# Side-chain substitutions in a nanobody designed against a Dabb family protein

## The starting design

The starting design was a 113-residue nanobody modelled against a Dabb family protein from Flavobacteriaceae, whose sequence here may represent a single domain.

Target: MKVDSNNFEPTFVHNVYFWLKNPNSEDDKKVFKTSLRKFLDASKYANTNFIGVAPNATRDVVDGSFTFSLLVSFTSVENQQKYQDEEAHLTFIEESAHLWDKVVVYDSTTI

Starting nanobody: QVQLQESGGGLVQPGGSLRLSCAASGTTKPPLAMGWYRQAPGKERELVASISVRGVAYYAESVEGRFTISRDNVKNTLYLQMNSLKPEDTAMYYCRDEISGSWGQGTQVTVSS

Predicted starting complex, target first:
Amino acid sequence: MKVDSNNFEPTFVHNVYFWLKNPNSEDDKKVFKTSLRKFLDASKYANTNFIGVAPNATRDVVDGSFTFSLLVSFTSVENQQKYQDEEAHLTFIEESAHLWDKVVVYDSTTI
Amino acid sequence: QVQLQESGGGLVQPGGSLRLSCAASGTTKPPLAMGWYRQAPGKERELVASISVRGVAYYAESVEGRFTISRDNVKNTLYLQMNSLKPEDTAMYYCRDEISGSWGQGTQVTVSS
């Protein structure tokens, strides 16, 4: 169970959903994805991460309206705070914020 | 939650200048990115310019070279210096916190001879 011991017990999970201004622009999507991946690769405080797109949904309860999703786990609340303050995070905002129309964040802590 | 209040709009002749301000309150830290948007009658709201907390700016092509976005992080205020104004710049101008999505109420700019 070595794979599960540290990577699967986060204390804080940060879920972010992005709607781009131009969700059908391949150029805008490429700039956004490249910038987000660069930030996450440079982050010293994110534990695990996942960048996704809405799947082809067959159930009505599935809200597939977003352009990109992000999940980031943290081993502590302090690391989430430090992640927010990272220079790479600010660089991501500078490169990408003009591309998005809306961002929705769902943060949760472990039960 | 951040609250935003624009000011500085008005009536100006073509070729004239205006300076818009947006005061941000209700936050302990300066917003990481802020923007100016505009909406002309019958049109969708469009980005005019945005600026990061460290002063890195982006401009729409239609205003580049004529408009300058800036911010004062101590006063928590966003500015838009608008020079060489044209009739097509006529719109309601809105301030936005680009992270939270919060909008101001808008200030009208009218460029007319």

Residues are numbered sequentially along each chain, without an antibody numbering scheme. All structures and reported effects on binding came from computation, not experiment.

The nanobody lay along a largely helical stretch of the target. In CDR2, Arg54 formed salt bridges with target Glu87 and Glu94, Ser52 and Val56 also met Glu94, and Tyr58 joined framework Leu47 against target His98. Leu32 of CDR1 and Ile99 of CDR3 touched target Ile93. CDR3 also reached target Trp100 and, through Arg96, the backbone of Asp101, while framework Tyr37 hydrogen-bonded to target Lys21.

Each mutant carried substitutions in the nanobody and was compared with the reference, the best design up to that point.

## Leu32Gln

Leu32 in CDR1, which rested against target Ile93, was replaced by glutamine. The mutant was predicted to keep roughly the affinity of the reference and was not retained. Gln32 touched target Leu90 and Ile93 and hydrogen-bonded to the Gln84 backbone, gains perhaps offset by the cost of shielding a polar amide from water.

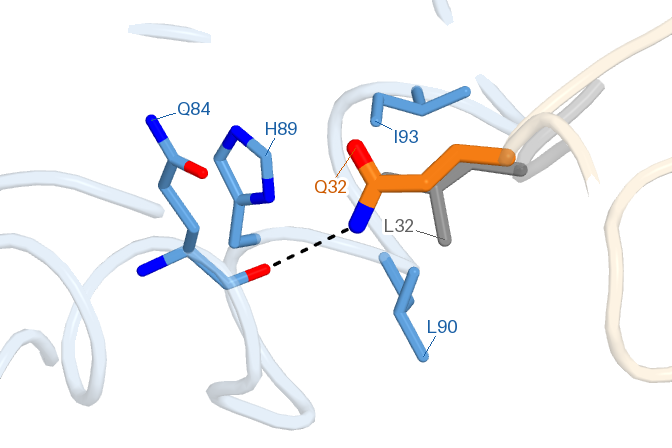
Leu32Gln near target Gln84, His89, Leu90 and Ile93, with the old side chain gray, the new one orange and target residues blue. In every panel, a dashed line is a polar contact in that particular model; a bond that most other predictions lack is treated as absent in the text.

## Arg54Met

Besides pairing with target Glu87 and Glu94, Arg54 in CDR2 lay against Leu90 and hydrogen-bonded to Thr91. With methionine in its place, predicted affinity fell far below that of the reference. The mutant could not be placed reliably on the target, suggesting that a long but uncharged side chain was insufficient between the glutamates.

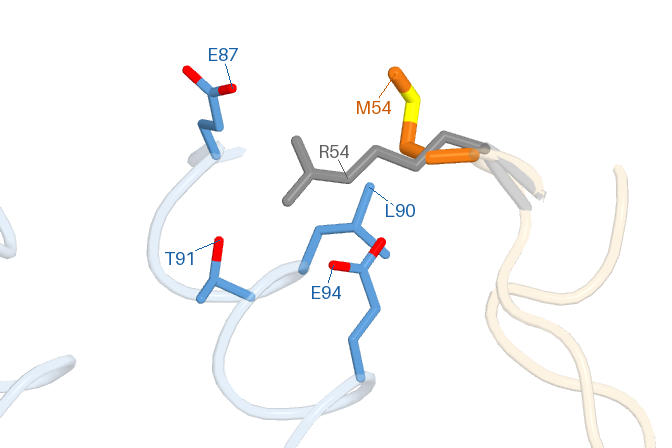
Arg54Met laid onto the earlier pose, beside target Glu87, Leu90, Thr91 and Glu94.

## Arg54Lys

Lysine was next substituted for the same arginine, preserving the positive charge that faced the target glutamates. This made for a far worse predicted binder, again without a dependable binding orientation. Charge alone therefore seemed inadequate: arginine's broad guanidinium group can bond in several directions at once, an arrangement that lysine's compact amine may not reproduce.

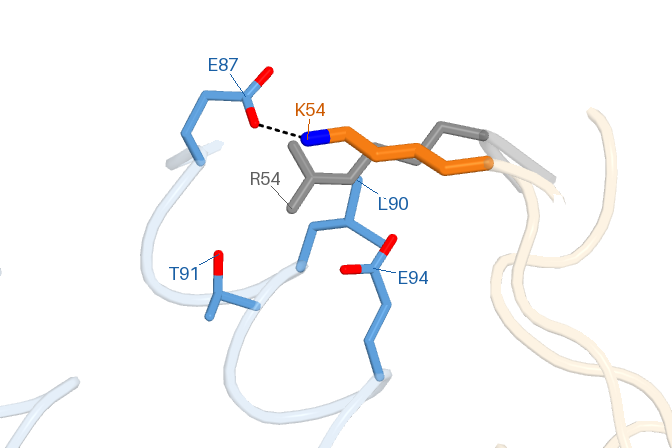
Arg54Lys with target Glu87, Leu90, Thr91 and Glu94.

## Ser52Tyr

Ser52 in CDR2, hydrogen-bonded to target Glu94, was changed to tyrosine. Predicted affinity was severely compromised. Tyr52 touched target Ile93 and Glu94 without the hydrogen bond, while nanobody Tyr37 lost target Lys21 and Leu47 lost target His98. The large ring probably shifted the nanobody out of its seat.

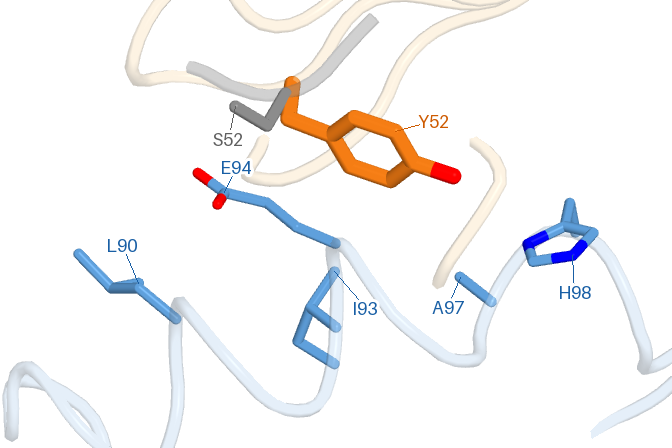
Ser52Tyr among target Leu90, Ile93, Glu94, Ala97 and His98.

## Leu32Tyr

Tyrosine replaced Leu32, the CDR1 contact with target Ile93. This mutant was predicted to gain affinity and became the reference. Tyr32 lay across target Leu90 and Ile93 and hydrogen-bonded to Asp85. Its hydroxyl-tipped ring appeared well matched to a nonpolar patch with an acidic rim.

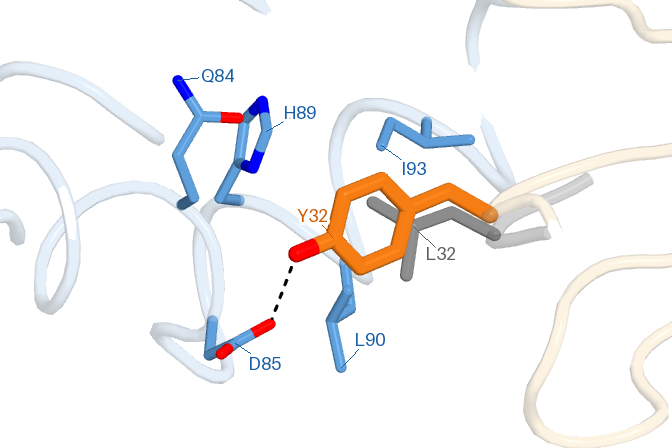
Leu32Tyr with target Gln84, Asp85, His89, Leu90 and Ile93.

## Tyr32Phe

Phenylalanine at position 32 removed only the hydroxyl through which Tyr32 bonded to target Asp85. Computed affinity decreased relative to the reference, and tyrosine was kept. Phe32 still covered target Leu90 and Ile93 and also touched His89, so the missing hydrogen bond was the likeliest cause.

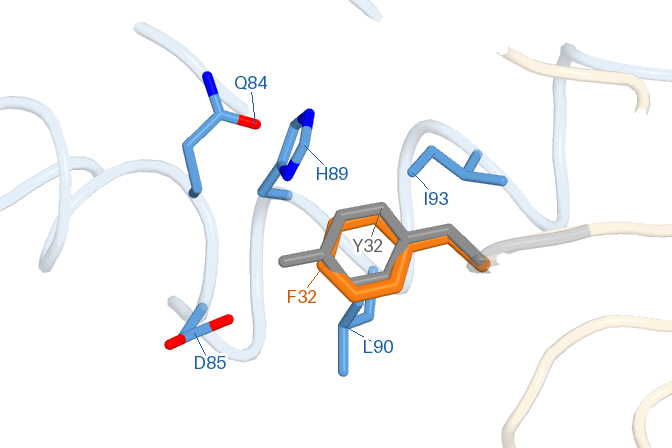
Tyr32Phe with target Gln84, Asp85, His89, Leu90 and Ile93.

## Ser50Asp and Tyr58Arg

This mutant combined Ser50Asp and Tyr58Arg in CDR2, where Ser50 only grazed target His98 and Tyr58 leaned against it. The pair made for a worse predicted binder and was discarded.

Asp50 remained peripheral and Arg58 kept the histidine contact. Elsewhere, nanobody Tyr32 gained a hydrogen bond to the target Gln84 backbone and Val53 met target Leu90, but Tyr37 and Leu47 no longer rested on target Lys21 and His98, respectively. The nanobody may have tilted, although neither substitution could be singled out as the cause.

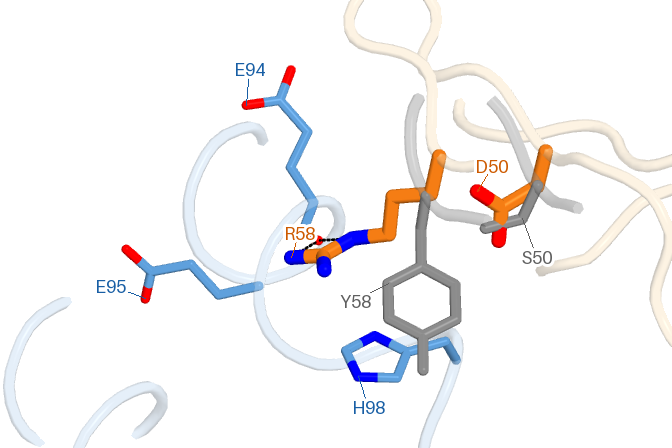
Ser50Asp and Tyr58Arg near target Glu94, Glu95 and His98.

## Val53Ile and Glu98Ile

Isoleucine replaced both Val53 in CDR2, which scarcely reached target Leu90, and Glu98 in CDR3, whose backbone hydrogen-bonded to target Trp100. Predicted affinity improved, and both substitutions joined Tyr32 in the reference.

Ile53 now pressed against Leu90 and Ile98 against Trp100, although the backbone bond was absent and nanobody Tyr37 lost its contact with target Lys21. Added nonpolar contact plausibly outweighed these losses, but the contribution of each isoleucine was not isolated.

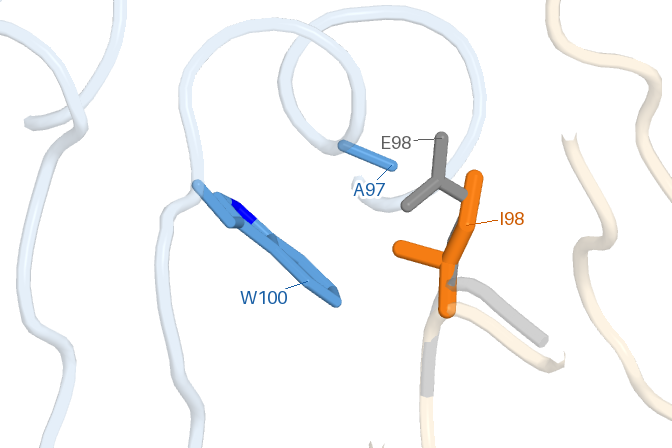
Glu98Ile beside target Ala97 and Trp100.

## Arg54Met with Tyr32, Ile53 and Ile98

Methionine was introduced at position 54 of the updated reference, where arginine still engaged target Glu87, Leu90, Thr91 and Glu94. The mutant was predicted to lose a great deal of affinity. As before, no credible complex emerged, so the added contacts elsewhere apparently could not compensate for the arginine.

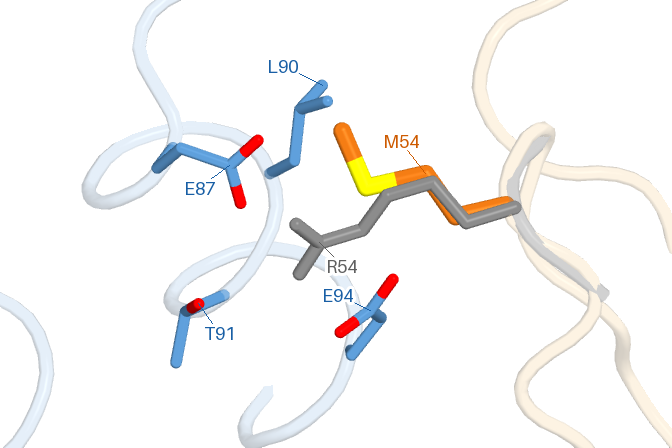
Arg54Met superimposed on the earlier pose, with target Glu87, Leu90, Thr91 and Glu94.

## Arg54Tyr

Tyrosine, which offers a flat surface and a hydrogen-bond donor, then replaced Arg54 between the target glutamates. Computed affinity dropped sharply, and the mutant's placement was uncertain. Together with methionine and lysine, this suggested that the site required both the charge and the geometry of arginine.

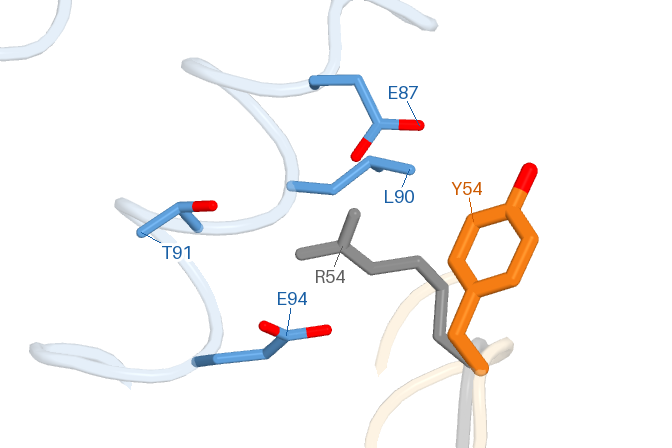
Arg54Tyr overlaid on the earlier pose, near target Glu87, Leu90, Thr91 and Glu94.

## Tyr58Thr

Tyr58, whose ring lay against target His98, was shortened to threonine. The result was a weaker predicted binder, and the reference stood. Thr58 made no persistent contact with the target, probably because it could not reach the histidine.

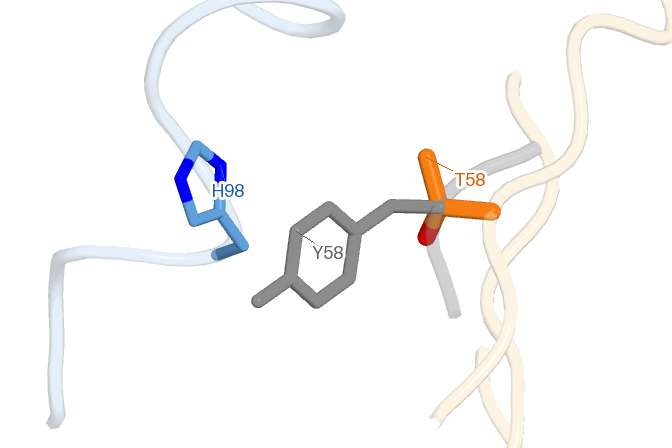
Tyr58Thr beside target His98.

## Ser52Arg

Arginine replaced Ser52, exchanging the hydroxyl bonded to target Glu94 for a positive charge. Predicted affinity was heavily compromised, and the mutant found no well-defined position on the target. Although arginine complements glutamate in principle, there was probably too little room for it here.

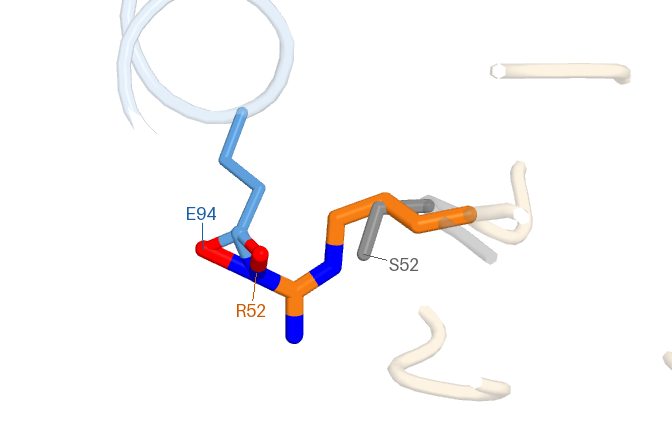
Ser52Arg beside target Glu94.

## Ser52His and Val56Tyr

Ser52 and Val56, both in contact with target Glu94, became histidine and tyrosine, respectively. The mutant was expected to bind far more weakly than the reference. Its orientation could not be established. Crowding around the glutamate was plausible, but the effect of Tyr56 could not be separated from that of His52.

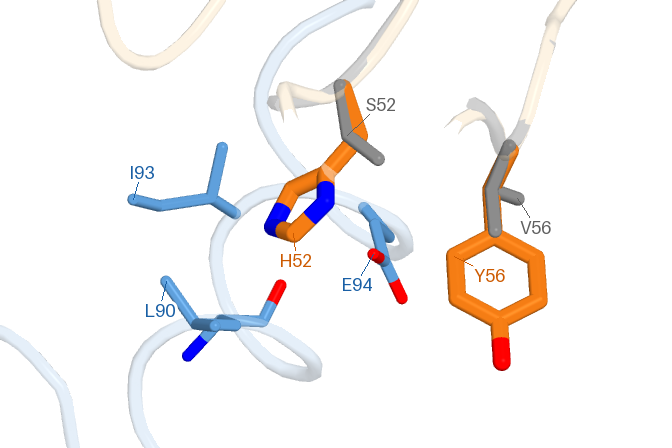
Ser52His and Val56Tyr laid onto the earlier pose, near target Leu90, Ile93 and Glu94.

## Tyr58Ser

Serine was substituted for Tyr58, removing the ring next to target His98. Modelled affinity decreased, so tyrosine stayed. Like threonine, Ser58 had no lasting contact with the target. Nanobody Ile98 gained a backbone hydrogen bond to target Trp100, but this apparently did not make up for the lost ring contact.

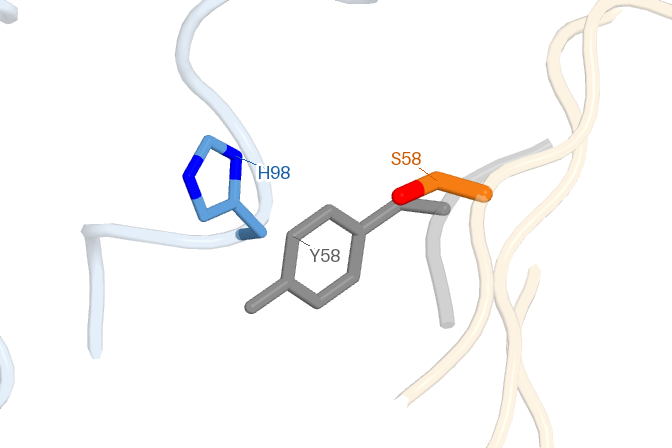
Tyr58Ser beside target His98.

## Ala33Ile

Ala33 in CDR1, which only brushed target Ile93, was enlarged to isoleucine. This made for a better predicted binder, which became the reference. Ile33 nestled against target Ile93 and Ala97, while nanobody Ile99 gave up its own contact with Ile93. The branched side chain probably filled space left open by alanine over this nonpolar face of the helix.

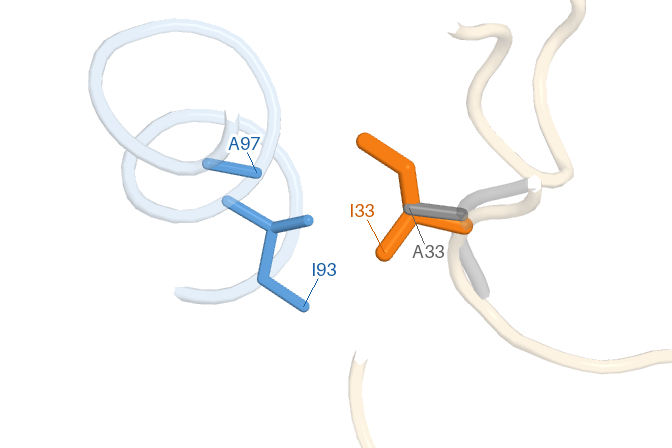
Ala33Ile with target Ile93 and Ala97.

## Ser52Ile

Isoleucine was also tried in place of Ser52, the hydrogen-bonding partner of target Glu94. Predicted affinity was greatly reduced, and no trustworthy arrangement of the complex was obtained. Like the earlier replacements here, isoleucine was larger than serine, and it offered the carboxylate no hydrogen bond.

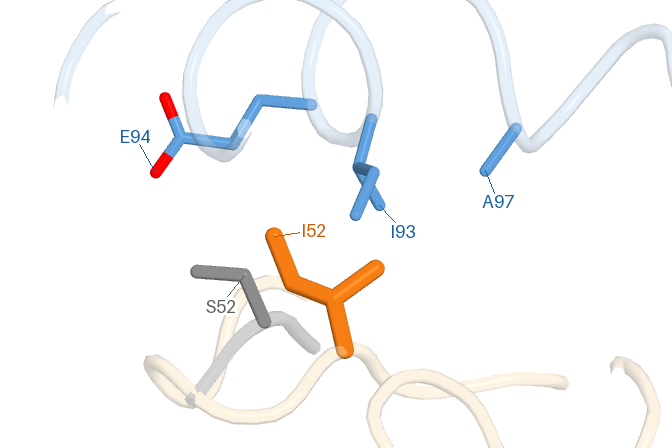
Ser52Ile near target Ile93, Glu94 and Ala97.

## Lys29Arg

Lys29 in CDR1, which formed a salt bridge with target Asp85 in the reference, was changed to arginine. The mutant was predicted to bind about as well, and lysine was kept. Arg29 preserved the salt bridge, suggesting that this position, unlike position 54, accepted either cation.

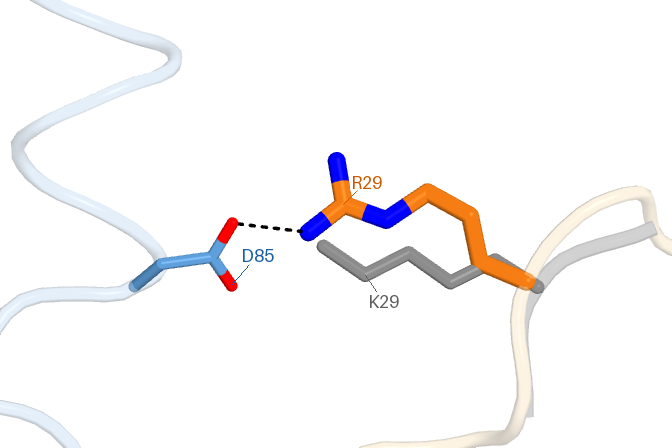
Lys29Arg beside target Asp85.

## Ser52Gly and Tyr58Leu

Glycine replaced Ser52 at target Glu94, and leucine replaced Tyr58 at target His98. Computed affinity fell far below that of the reference. Leu58 still touched the histidine, whereas Gly52 had no stable target contact. Loss of the serine hydrogen bond may have contributed, since glycine could not have crowded the site, but the accompanying leucine prevented a firm attribution.

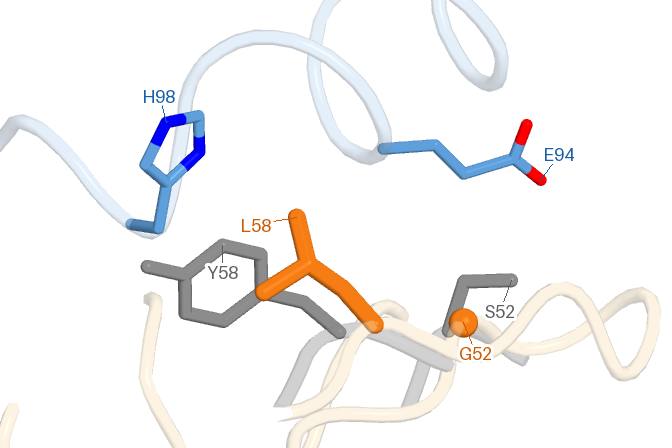
Ser52Gly and Tyr58Leu with target Glu94 and His98.

## Ile33Met and Tyr58Asp

Ile33, seated against target Ile93 and Ala97, became methionine, while Tyr58, against target His98, became aspartate. The combination made for a far worse predicted binder and was not adopted.

Met33 touched target Ile93 and Glu94 but no longer Ala97, and Asp58 made no consistent contact. Nanobody Leu47 lost target His98, Arg96 lost its bond to the target Asp101 backbone, and Tyr32 rested less closely on target Asp85. Shortening residue 58 had already been unfavorable, but the two substitutions' shares in this broader loosening were unresolved.

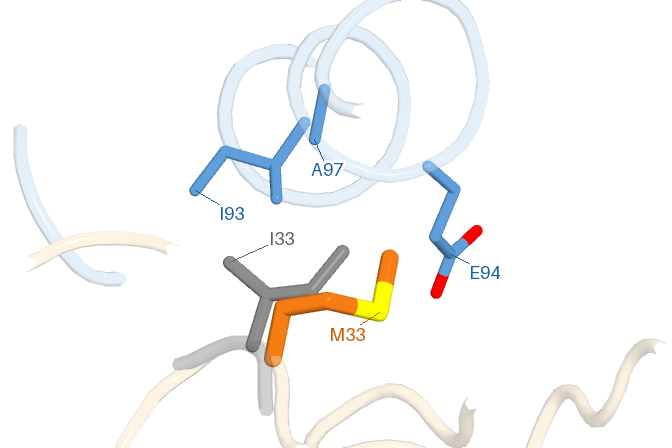
Ile33Met with target Ile93, Glu94 and Ala97.

## The final design and what the target favored

The best design carried Leu32Tyr, Ala33Ile, Val53Ile and Glu98Ile. It was predicted to bind far better than the starting nanobody, with a confidently modelled interface.

Final nanobody: QVQLQESGGGLVQPGGSLRLSCAASGTTKPPYIMGWYRQAPGKERELVASISIRGVAYYAESVEGRFTISRDNVKNTLYLQMNSLKPEDTAMYYCRDIISGSWGQGTQVTVSS

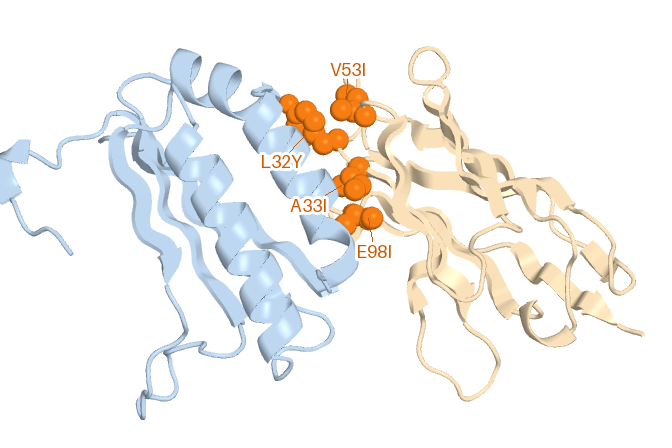
The final complex, with the target pale blue, the nanobody pale orange and side chains differing from the start as orange spheres.

The predictions favored a precise polar anchor at target Glu94. Nanobody Arg54 formed a salt bridge with it and also engaged target Leu90 and Thr91, although its initial pairing with Glu87 was absent from the final model. Ser52 supplied a small hydrogen-bonding partner for the same glutamate, with Val56 alongside.

Around this anchor, the predictions favored nonpolar cover: Ile33 on target Ile93 and Ala97, and, tested only together, Ile53 on target Leu90 and Ile98 on target Trp100. Tyrosine suited position 32, covering target Leu90 and Ile93 while bonding to Asp85, which accepted either lysine or arginine from position 29. Tyrosine was also preferred at position 58, against target His98. Nanobody Leu47, Arg96 and Ile99 completed the interface but were never varied.

The changes to avoid, on these predictions, were replacing Arg54 even with lysine, enlarging Ser52, removing the Tyr32 hydroxyl, and shortening residue 58 until it no longer reached target His98.